# A helical minibinder against a tardigrade glutathione S-transferase

A tryptophan at the very end of the chain was the landmark of this site on glutathione S-transferase 1-like from Paramacrobiotus metropolitanus. It lay among other aromatic residues and several charged side chains, facing a 66-residue minibinder. All structures and binding effects here were predictions from modelled interfaces, and none was measured.

Target sequence: MATKYVYHYFNGQGRGEAVRWIFALAGEDFVDHRIDAAEWPEFRSQTPFGTLPFLEVDGKILGESLTIQRFLARRFGLVGSNEWEHARVDELVDYVTAKAEQVREHYLKAAETPLTKLQDMLAQNDKGEGYFVGQAPTWADIAITCYLDTIENFEQGFLAKYPTLKAYRERVRNYKGIKDWIAKRPKTAW

Starting binder sequence: MEELRERFEDLFEEVRELLEEGDFEEARDEIEDFEEDIKDDEYAPRFQKAISYLYFRLQEAEARVN

Predicted complex (target, then binder):
Amino acid sequence: MATKYVYHYFNGQGRGEAVRWIFALAGEDFVDHRIDAAEWPEFRSQTPFGTLPFLEVDGKILGESLTIQRFLARRFGLVGSNEWEHARVDELVDYVTAKAEQVREHYLKAAETPLTKLQDMLAQNDKGEGYFVGQAPTWADIAITCYLDTIENFEQGFLAKYPTLKAYRERVRNYKGIKDWIAKRPKTAW
Amino acid sequence: MEELRERFEDLFEEVRELLEEGDFEEARDEIEDFEEDIKDDEYAPRFQKAISYLYFRLQEAEARVN
Repeated sequence: MATKYVYHYFNGQGRGEAVRWIFALAGEDFVDHRIDAAEWPEFRSQTPFGTLPFLEVDGKILGESLTIQRFLARRFGLVGSNEWEHARVDELVDYVTAKAEQVREHYLKAAETPLTKLQDMLAQNDKGEGYFVGQAPTWADIAITCYLDTIENFEQGFLAKYPTLKAYRERVRNYKGIKDWIAKRPKTAW
Repeated sequence: MEELRERFEDLFEEVRELLEEGDFEEARDEIEDFEEDIKDDEYAPRFQKAISYLYFRLQEAEARVN
């Protein structure tokens, strides 16, 4: 009777970790299927677009990381409380997803302007002591925190220059569901 | 530390360009040369994860072609 979710990605965080955090934040069970490099050539033919990730929902298949995130966030109610909040959440996800790619392409120099902008935006909600939209985490907070994690993974301590975002990152990482997931997930470099 | 970071930024950009051109062996050589250059530097541990990312990107790019 319960929906069966099987999530397929590499054994790492990368572009695939945000989906796992969405499940964790929602308190929804899923199979975390991690594909290693030796398996990938044979497994590739099972993917909808020749790539990872993909998600099975009671046997139905959905690809593209951002599409999977949006689908689950809508299903689990992690999208804000009204039309304006939904738009703001989408805006933040679109923004930070593009900026995460820039960091992957150009290293941390690409992060300075976006981090300044995000810190200023965070300060406008609950004096920077909460989340980006509303009073509880949305999938925007997951996307933003995964972006911050990528930056810290490149260079630990980089966020010291952005104390409000540094504190915010810890707030999201310590949120119930996400905290437990981080503690139990496999340890990987990326 | 600032000087080493700038050198790493230059490496990061050069690897991106080499991967876009399909020059995988040259990209690998550049990463390995940088690692050897800095292996005794006091700040080298701070770049360990970022260097591993460059190798990950290289593996990813090779898989798309082959």

The starting binder used two helices. On helix 1, Phe12 lay against the target's Arg104 to Tyr107 stretch and Phe154. On helix 3, Tyr53 packed against the target's Arg104, Phe154 and Trp190. Each variant carried substitutions in the binder and was compared with the baseline, the best design up to that point.

## Helix 1 and the C-terminal end of helix 3

The E13F/E60G variant was predicted to be an impaired binder. Glu13 on helix 1 had hydrogen-bonded to the target's His106, and Glu60 on helix 3 had formed a salt bridge with the target's Arg15. Neither replacement could supply a carboxylate, and glycine tends to destabilize helices. No reliable bound arrangement emerged, so these explanations remained inferences.

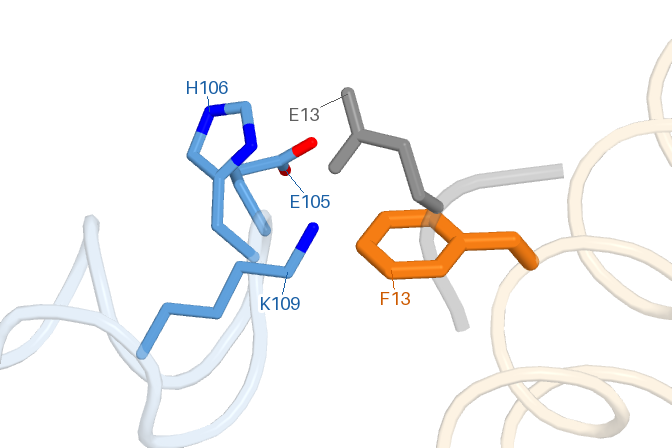
E13F near the target's Glu105, His106 and Lys109, with the old side chain gray, the new one orange and target residues blue. The close-ups each come from a single predicted structure, whose polar contacts are dashed; the description keeps to bonds found in a majority of the models.

What E9R/F12Q/R16I did to predicted binding was leave it about the same. Gln12 hydrogen-bonded to the backbone of the target's Val103 and Arg104 while still touching Tyr107 and Phe154, perhaps compensating for the missing ring. Arg9 reached the target's His106 but brought positive charge close to Lys109. Ile16 kept the arginine's contact with the target's Glu105 and lost that with His106. The starting design remained the baseline.

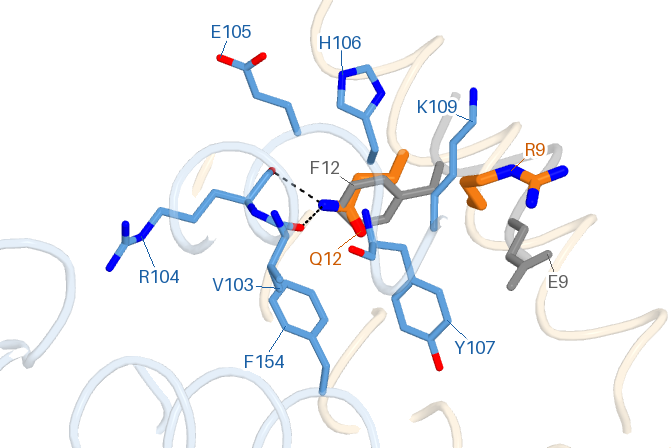
F12Q and E9R with the target's Val103 to Tyr107 stretch, Lys109 and Phe154.

For A50P/Q59A/R64L, all on helix 3, the predicted call was enhanced binding. Arg64 had made no lasting contact, whereas Leu64 packed against the target's Phe10 and Trp40, and its backbone hydrogen-bonded to Arg44. The binder's Ala63 also gained contact with the target's Ala37. Pro50 touched the same target rings as the alanine had, Tyr107 and Phe154, and position 59 stayed off the interface. The added hydrophobic packing was a plausible cause, although no substitution was tested alone. This variant became the baseline.

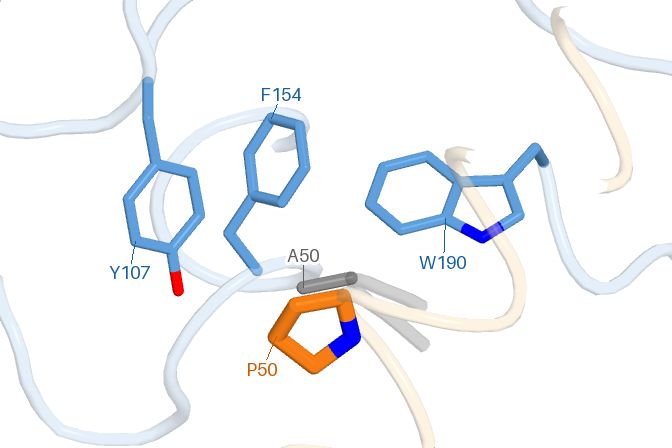
A50P beside the target's Tyr107, Phe154 and Trp190.

Swapped into the baseline, E60H/N66E did not appreciably alter predicted binding. His60 kept the glutamate's packing on the target's Phe10 but gave up the salt bridge to Arg15, suggesting that this ion pair was dispensable. The binder's terminal Asn66 had only grazed the target's Pro41 and Arg44, and Glu66 made no lasting contact. The binder's Phe56 and Ala63 lost contacts as well, and the variant was not kept.

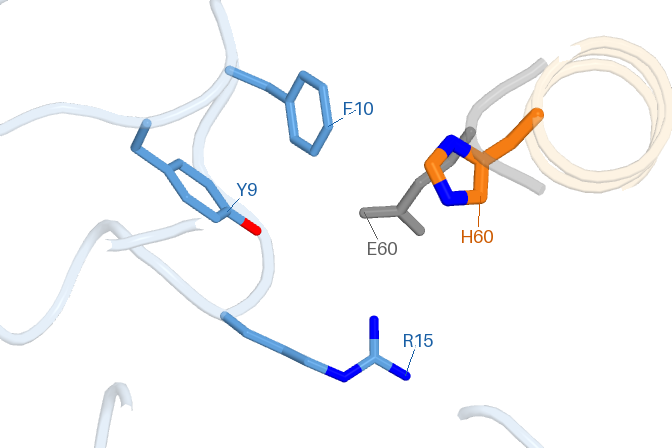
E60H near the target's Tyr9, Phe10 and Arg15.

## The aromatic patch and its polar rim

Against the target, R5M/Y53K was predicted to perform far worse than the baseline. Methionine could not replace the salt bridge from Arg5 on helix 1 to the target's Glu155. Lysine removed the ring that had rested on the target's Arg104, Phe154 and Trp190, and would have put a positive charge near that arginine. The complex could not be modelled with confidence, leaving the cost of each loss unclear.

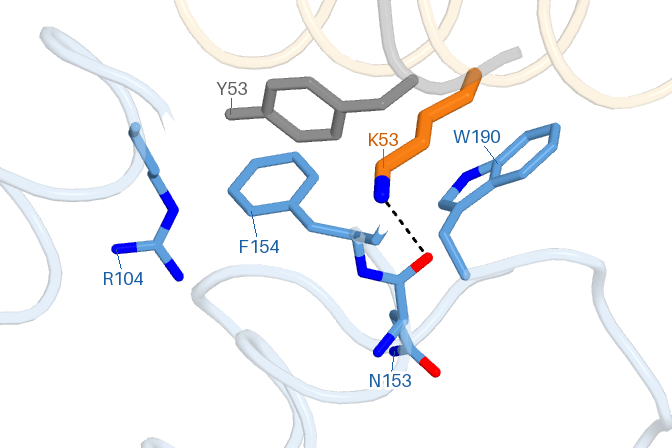
Y53K among the target's Arg104, Asn153, Phe154 and Trp190.

With E9K/Y53R/E60L, predicted binding was diminished. Arg53 still touched the target's Phe154, but it lost Trp190 and sat close to the like charges of Arg15 and Arg104, probably a poor exchange for a tyrosine. Lys9 only skimmed the target's Tyr107 and Lys109. Leu60 traded the salt bridge for extra packing on the target's Ala37 and Trp40. Other contacts shifted too, including loss of the hydrogen bond from the binder's Glu13 to the target's His106.

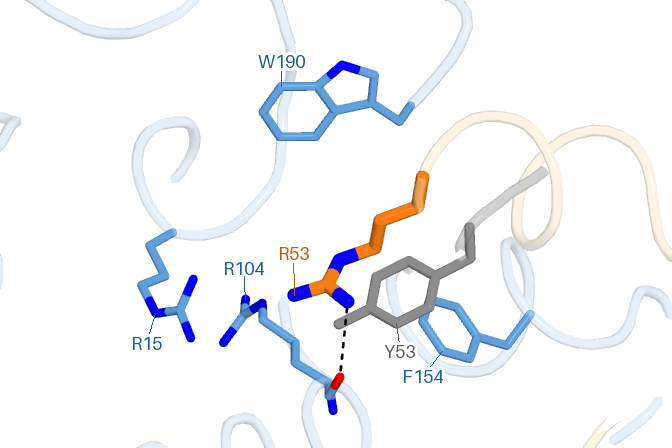
Y53R with the target's Arg15, Arg104, Phe154 and Trp190.

The computed verdict on F12I/K49E/P50F was a severely impaired binder. Phe12 and Pro50 had both packed on the target's Tyr107 and Phe154, while Lys49 had hydrogen-bonded to the target's Asn153. Shrinking one side chain and enlarging another against the same rings may have spoiled the fit, but there was no dependable model in which to check this.

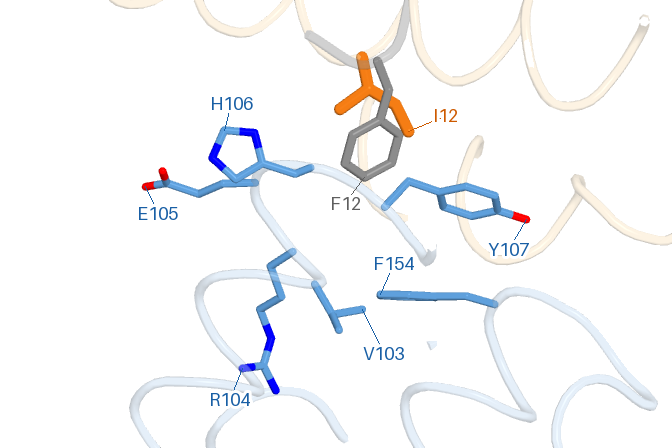
F12I facing the target's Val103 to Tyr107 stretch and Phe154.

The predicted effect of E9N/R16I/R57D was to weaken binding greatly. The binder's Arg16 and Arg57 had both formed salt bridges with the target's Glu105, and had hydrogen-bonded to the backbone of Glu105 and Arg104, respectively. Ile16 hardly reached this stretch, Asp57 paired with the target's Arg15 instead, and Asn9 lost its packing on the target's Lys109. Because R16I had been tolerated in an earlier combination, suspicion fell on losing Arg57, or both arginines together.

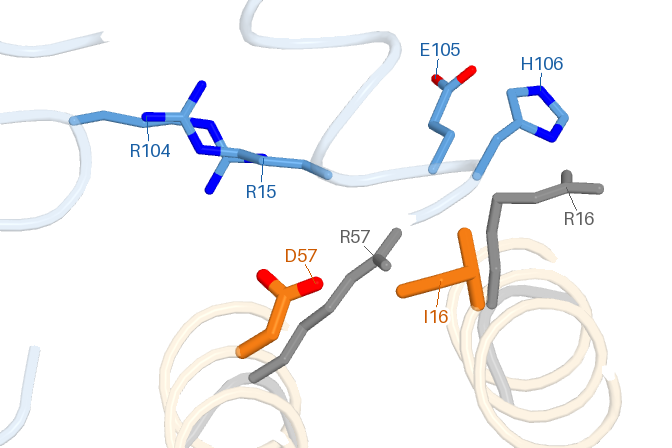
R16I and R57D near the target's Arg15, Arg104, Glu105 and His106.

K49E/E60D came out with a prediction of reduced binding. Glu49 lost the lysine's hydrogen bond to the target's Asn153, which it now only brushed. Asp60 preserved the negative charge, yet lost the Arg15 salt bridge and most of its contact with the target's Phe10, as might be expected of a shorter side chain. The binder's Leu64 also came off that ring.

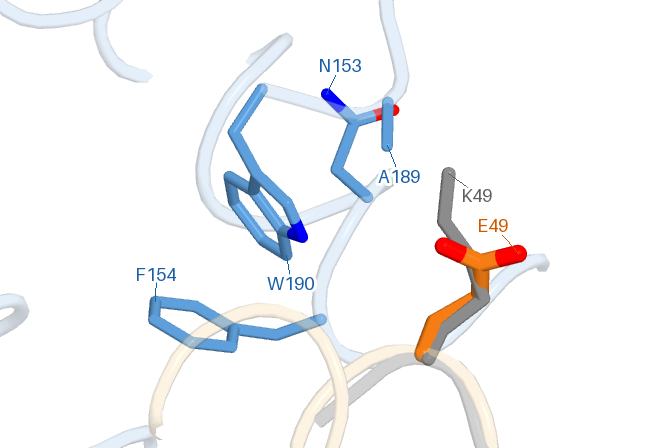
K49E beside the target's Asn153, Phe154, Ala189 and Trp190.

Introduced into the baseline, E13L/R57V impaired predicted binding. Leu13 still packed on the target's His106 but could not hydrogen-bond to it. Val57 made no lasting contact, giving up the arginine's links to the target's Arg104 backbone and Glu105. Farther along helix 3, Ala63 and Leu64 lost packing on the target's Ala37 and Trp40. Nonpolar side chains seemed a poor match for this polar stretch.

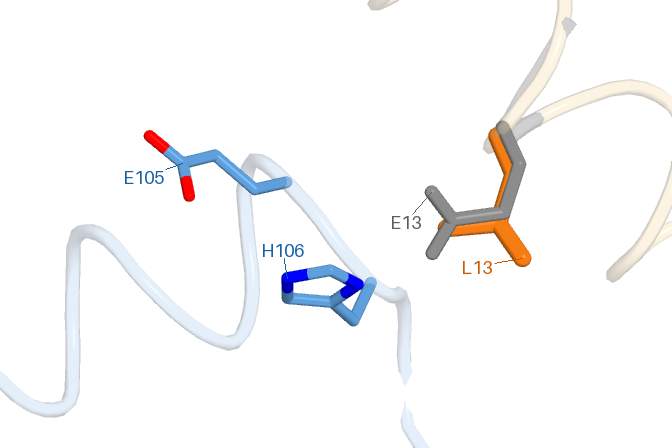
E13L next to the target's Glu105 and His106.

In the predictions, Y53I/R57L fared far worse than the baseline and gave no trustworthy bound structure. Both substitutions put aliphatic side chains on neighboring turns of helix 3. Isoleucine lacked the broad face that Tyr53 had offered the target's Phe154 and Trp190, and leucine could not reproduce the polar bonds from Arg57 to the target's Arg104 and Glu105.

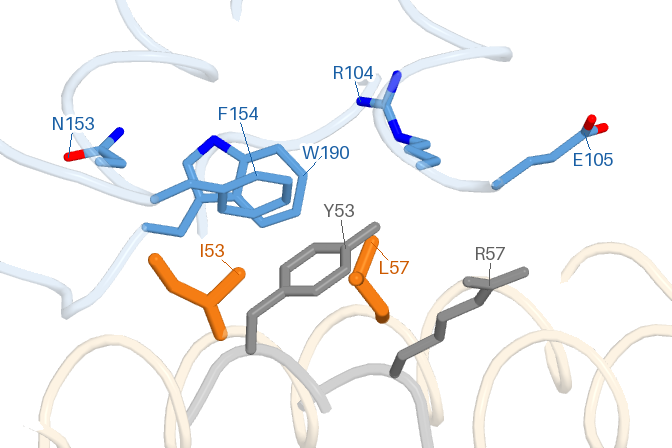
Y53I and R57L with the target's Arg104, Glu105, Asn153, Phe154 and Trp190.

## Around the target's Tyr107 and Trp190

Modelled binding was diminished by F12W/A63G/V65L. Trp12 kept most of the phenylalanine's packing and added hydrogen bonds to the backbone of the target's Arg104 and Glu105, so local contacts did not explain the decline. At the end of helix 3, Gly63 lost the target's Ala37 and Trp40, and the backbone hydrogen bond at position 65 moved from the target's Arg44 to Trp40. The binder's Glu60 and Leu64 left the target's Phe10, and Lys49 lost its hydrogen bond, suggesting that helix 3 was less well seated.

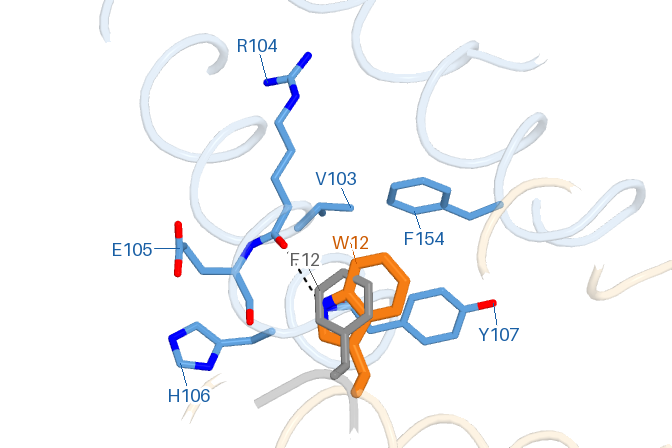
F12W against the target's Val103 to Tyr107 stretch and Phe154.

F8G/F12M was judged by prediction to be an impaired binder. Phe8 on helix 1 had packed on the target's Tyr107, and glycine left nothing in its place. Met12 retained the target's Tyr107 and Phe154 but lost Arg104 to His106, without the backbone hydrogen bonds that glutamine had offered. The binder's Glu13 also lost its hydrogen bond, consistent with a looser helix 1.

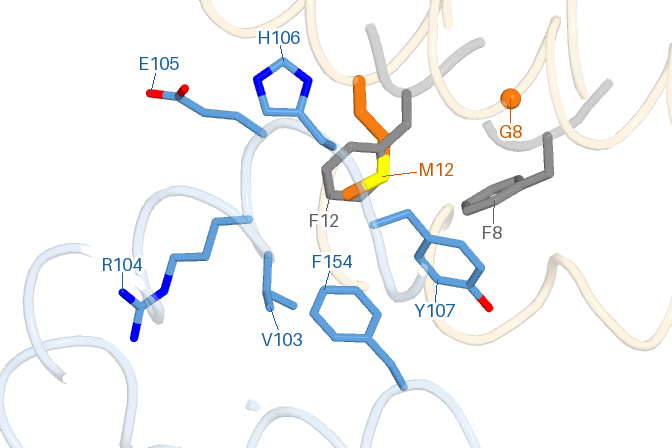
F12M and F8G with the target's Val103 to Tyr107 stretch and Phe154.

What R16V/F56Y did to predicted binding was strengthen it greatly. Val16 kept packing on the target's Glu105 while giving up the arginine's salt bridge and hydrogen bond. Tyr56 on helix 3 lay against the target's Trp190, just as the phenylalanine had. These local changes did not account for the gain. Nearby, the binder's Glu13 acquired a salt bridge to the target's Lys109, and Arg57 packed on the target's Arg104 despite their like charges. A subtle reseating may have been responsible, though neither substitution could be credited alone. This variant became the baseline.

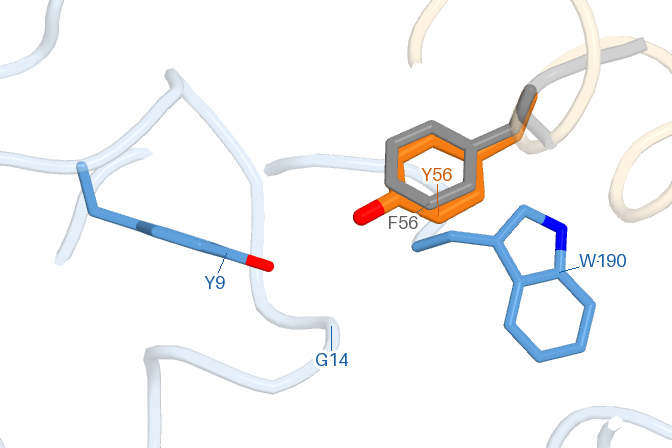
F56Y near the target's Tyr9, Gly14 and Trp190.

For F8W/Y53I, the predicted call was sharply reduced binding, with no credible placement on the target. Trp8 enlarged the ring that had touched the target's Tyr107, and Ile53 removed the one on the target's Phe154 and Trp190. Every variant lacking Tyr53 had now scored poorly, which pointed to that loss, although other substitutions always accompanied it.

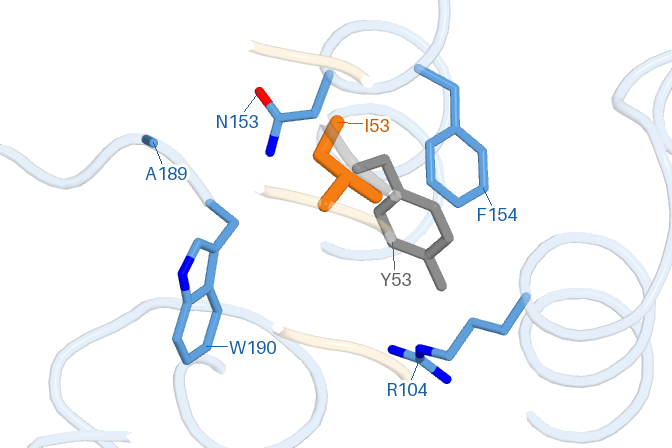
Y53I among the target's Arg104, Asn153, Phe154, Ala189 and Trp190.

## The outer contacts of both helices

Placed in the baseline, E13D/E60D severely impaired predicted binding. Asp13 kept the hydrogen bond to the target's His106 and the salt bridge to Lys109, losing only its packing on the histidine. In this baseline Glu60 had hydrogen-bonded to the target's Tyr9, packed on Phe10 and paired with Arg104, whereas Asp60 merely grazed Phe10. The binder's Arg57 and Ala63 lost packing too. With both charges preserved, shorter reach was the likely problem, particularly at position 60.

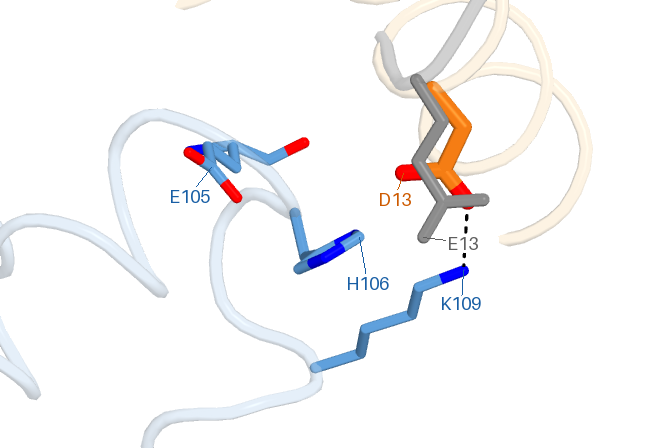
E13D beside the target's Glu105, His106 and Lys109.

R5P/E20V/L64A was computed to perform far worse than the baseline. Pro5 lost the salt bridge to the target's Glu155 and may have disturbed helix 1, though the binder's Arg46 took up that partner. Val20 removed a negative charge near the target's Glu105, ordinarily a benefit. Ala64 lost the leucine's contacts with the target's Phe10, Trp40 and Arg44, plausibly freeing the end of helix 3.

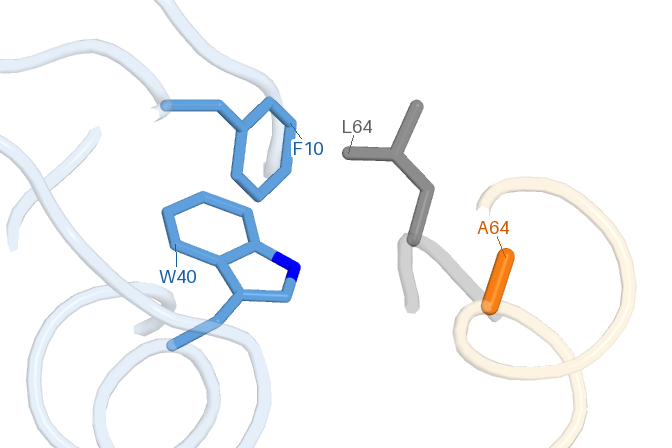
L64A next to the target's Phe10 and Trp40.

## The interface as a whole

The best design carried R16V/A50P/F56Y/Q59A/R64L. Its interface was modelled with confidence, and it was predicted to bind far better than the starting design.

Final binder sequence: MEELRERFEDLFEEVVELLEEGDFEEARDEIEDFEEDIKDDEYAPRFQKPISYLYYRLAEAEALVN

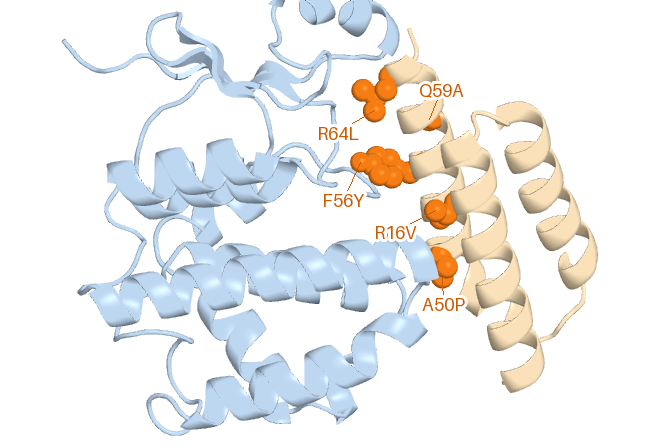
The whole final complex, with the target pale blue, the binder pale orange and side chains that differ from the start as orange spheres.

The predictions favored covering the target's aromatic residues: binder Phe8 and Phe12 on Tyr107, Pro50 on Tyr107 and Phe154, Tyr53 on Phe154 and Trp190, Tyr56 on Trp190, and Leu64 on Phe10 and Trp40. Position 12 also accepted glutamine in one combination, where it bonded to the target's backbone.

Around this core, they favored long polar side chains: binder Arg5 for the target's Glu155, Glu13 for His106 and Lys109, Lys49 for Asn153, and Arg57 for the Arg104 backbone. Position 60 appeared to need enough reach to pack on the target's Phe10, as glutamate and histidine did, while a small valine sufficed at position 16.

Since substitutions were always tested together, these preferences remained inferences. The predictions argued against cationic or aliphatic replacements for the binder's Tyr53, acidic or nonpolar ones for Arg57, shortening Glu60 or Leu64, and putting glycine at helical contact positions.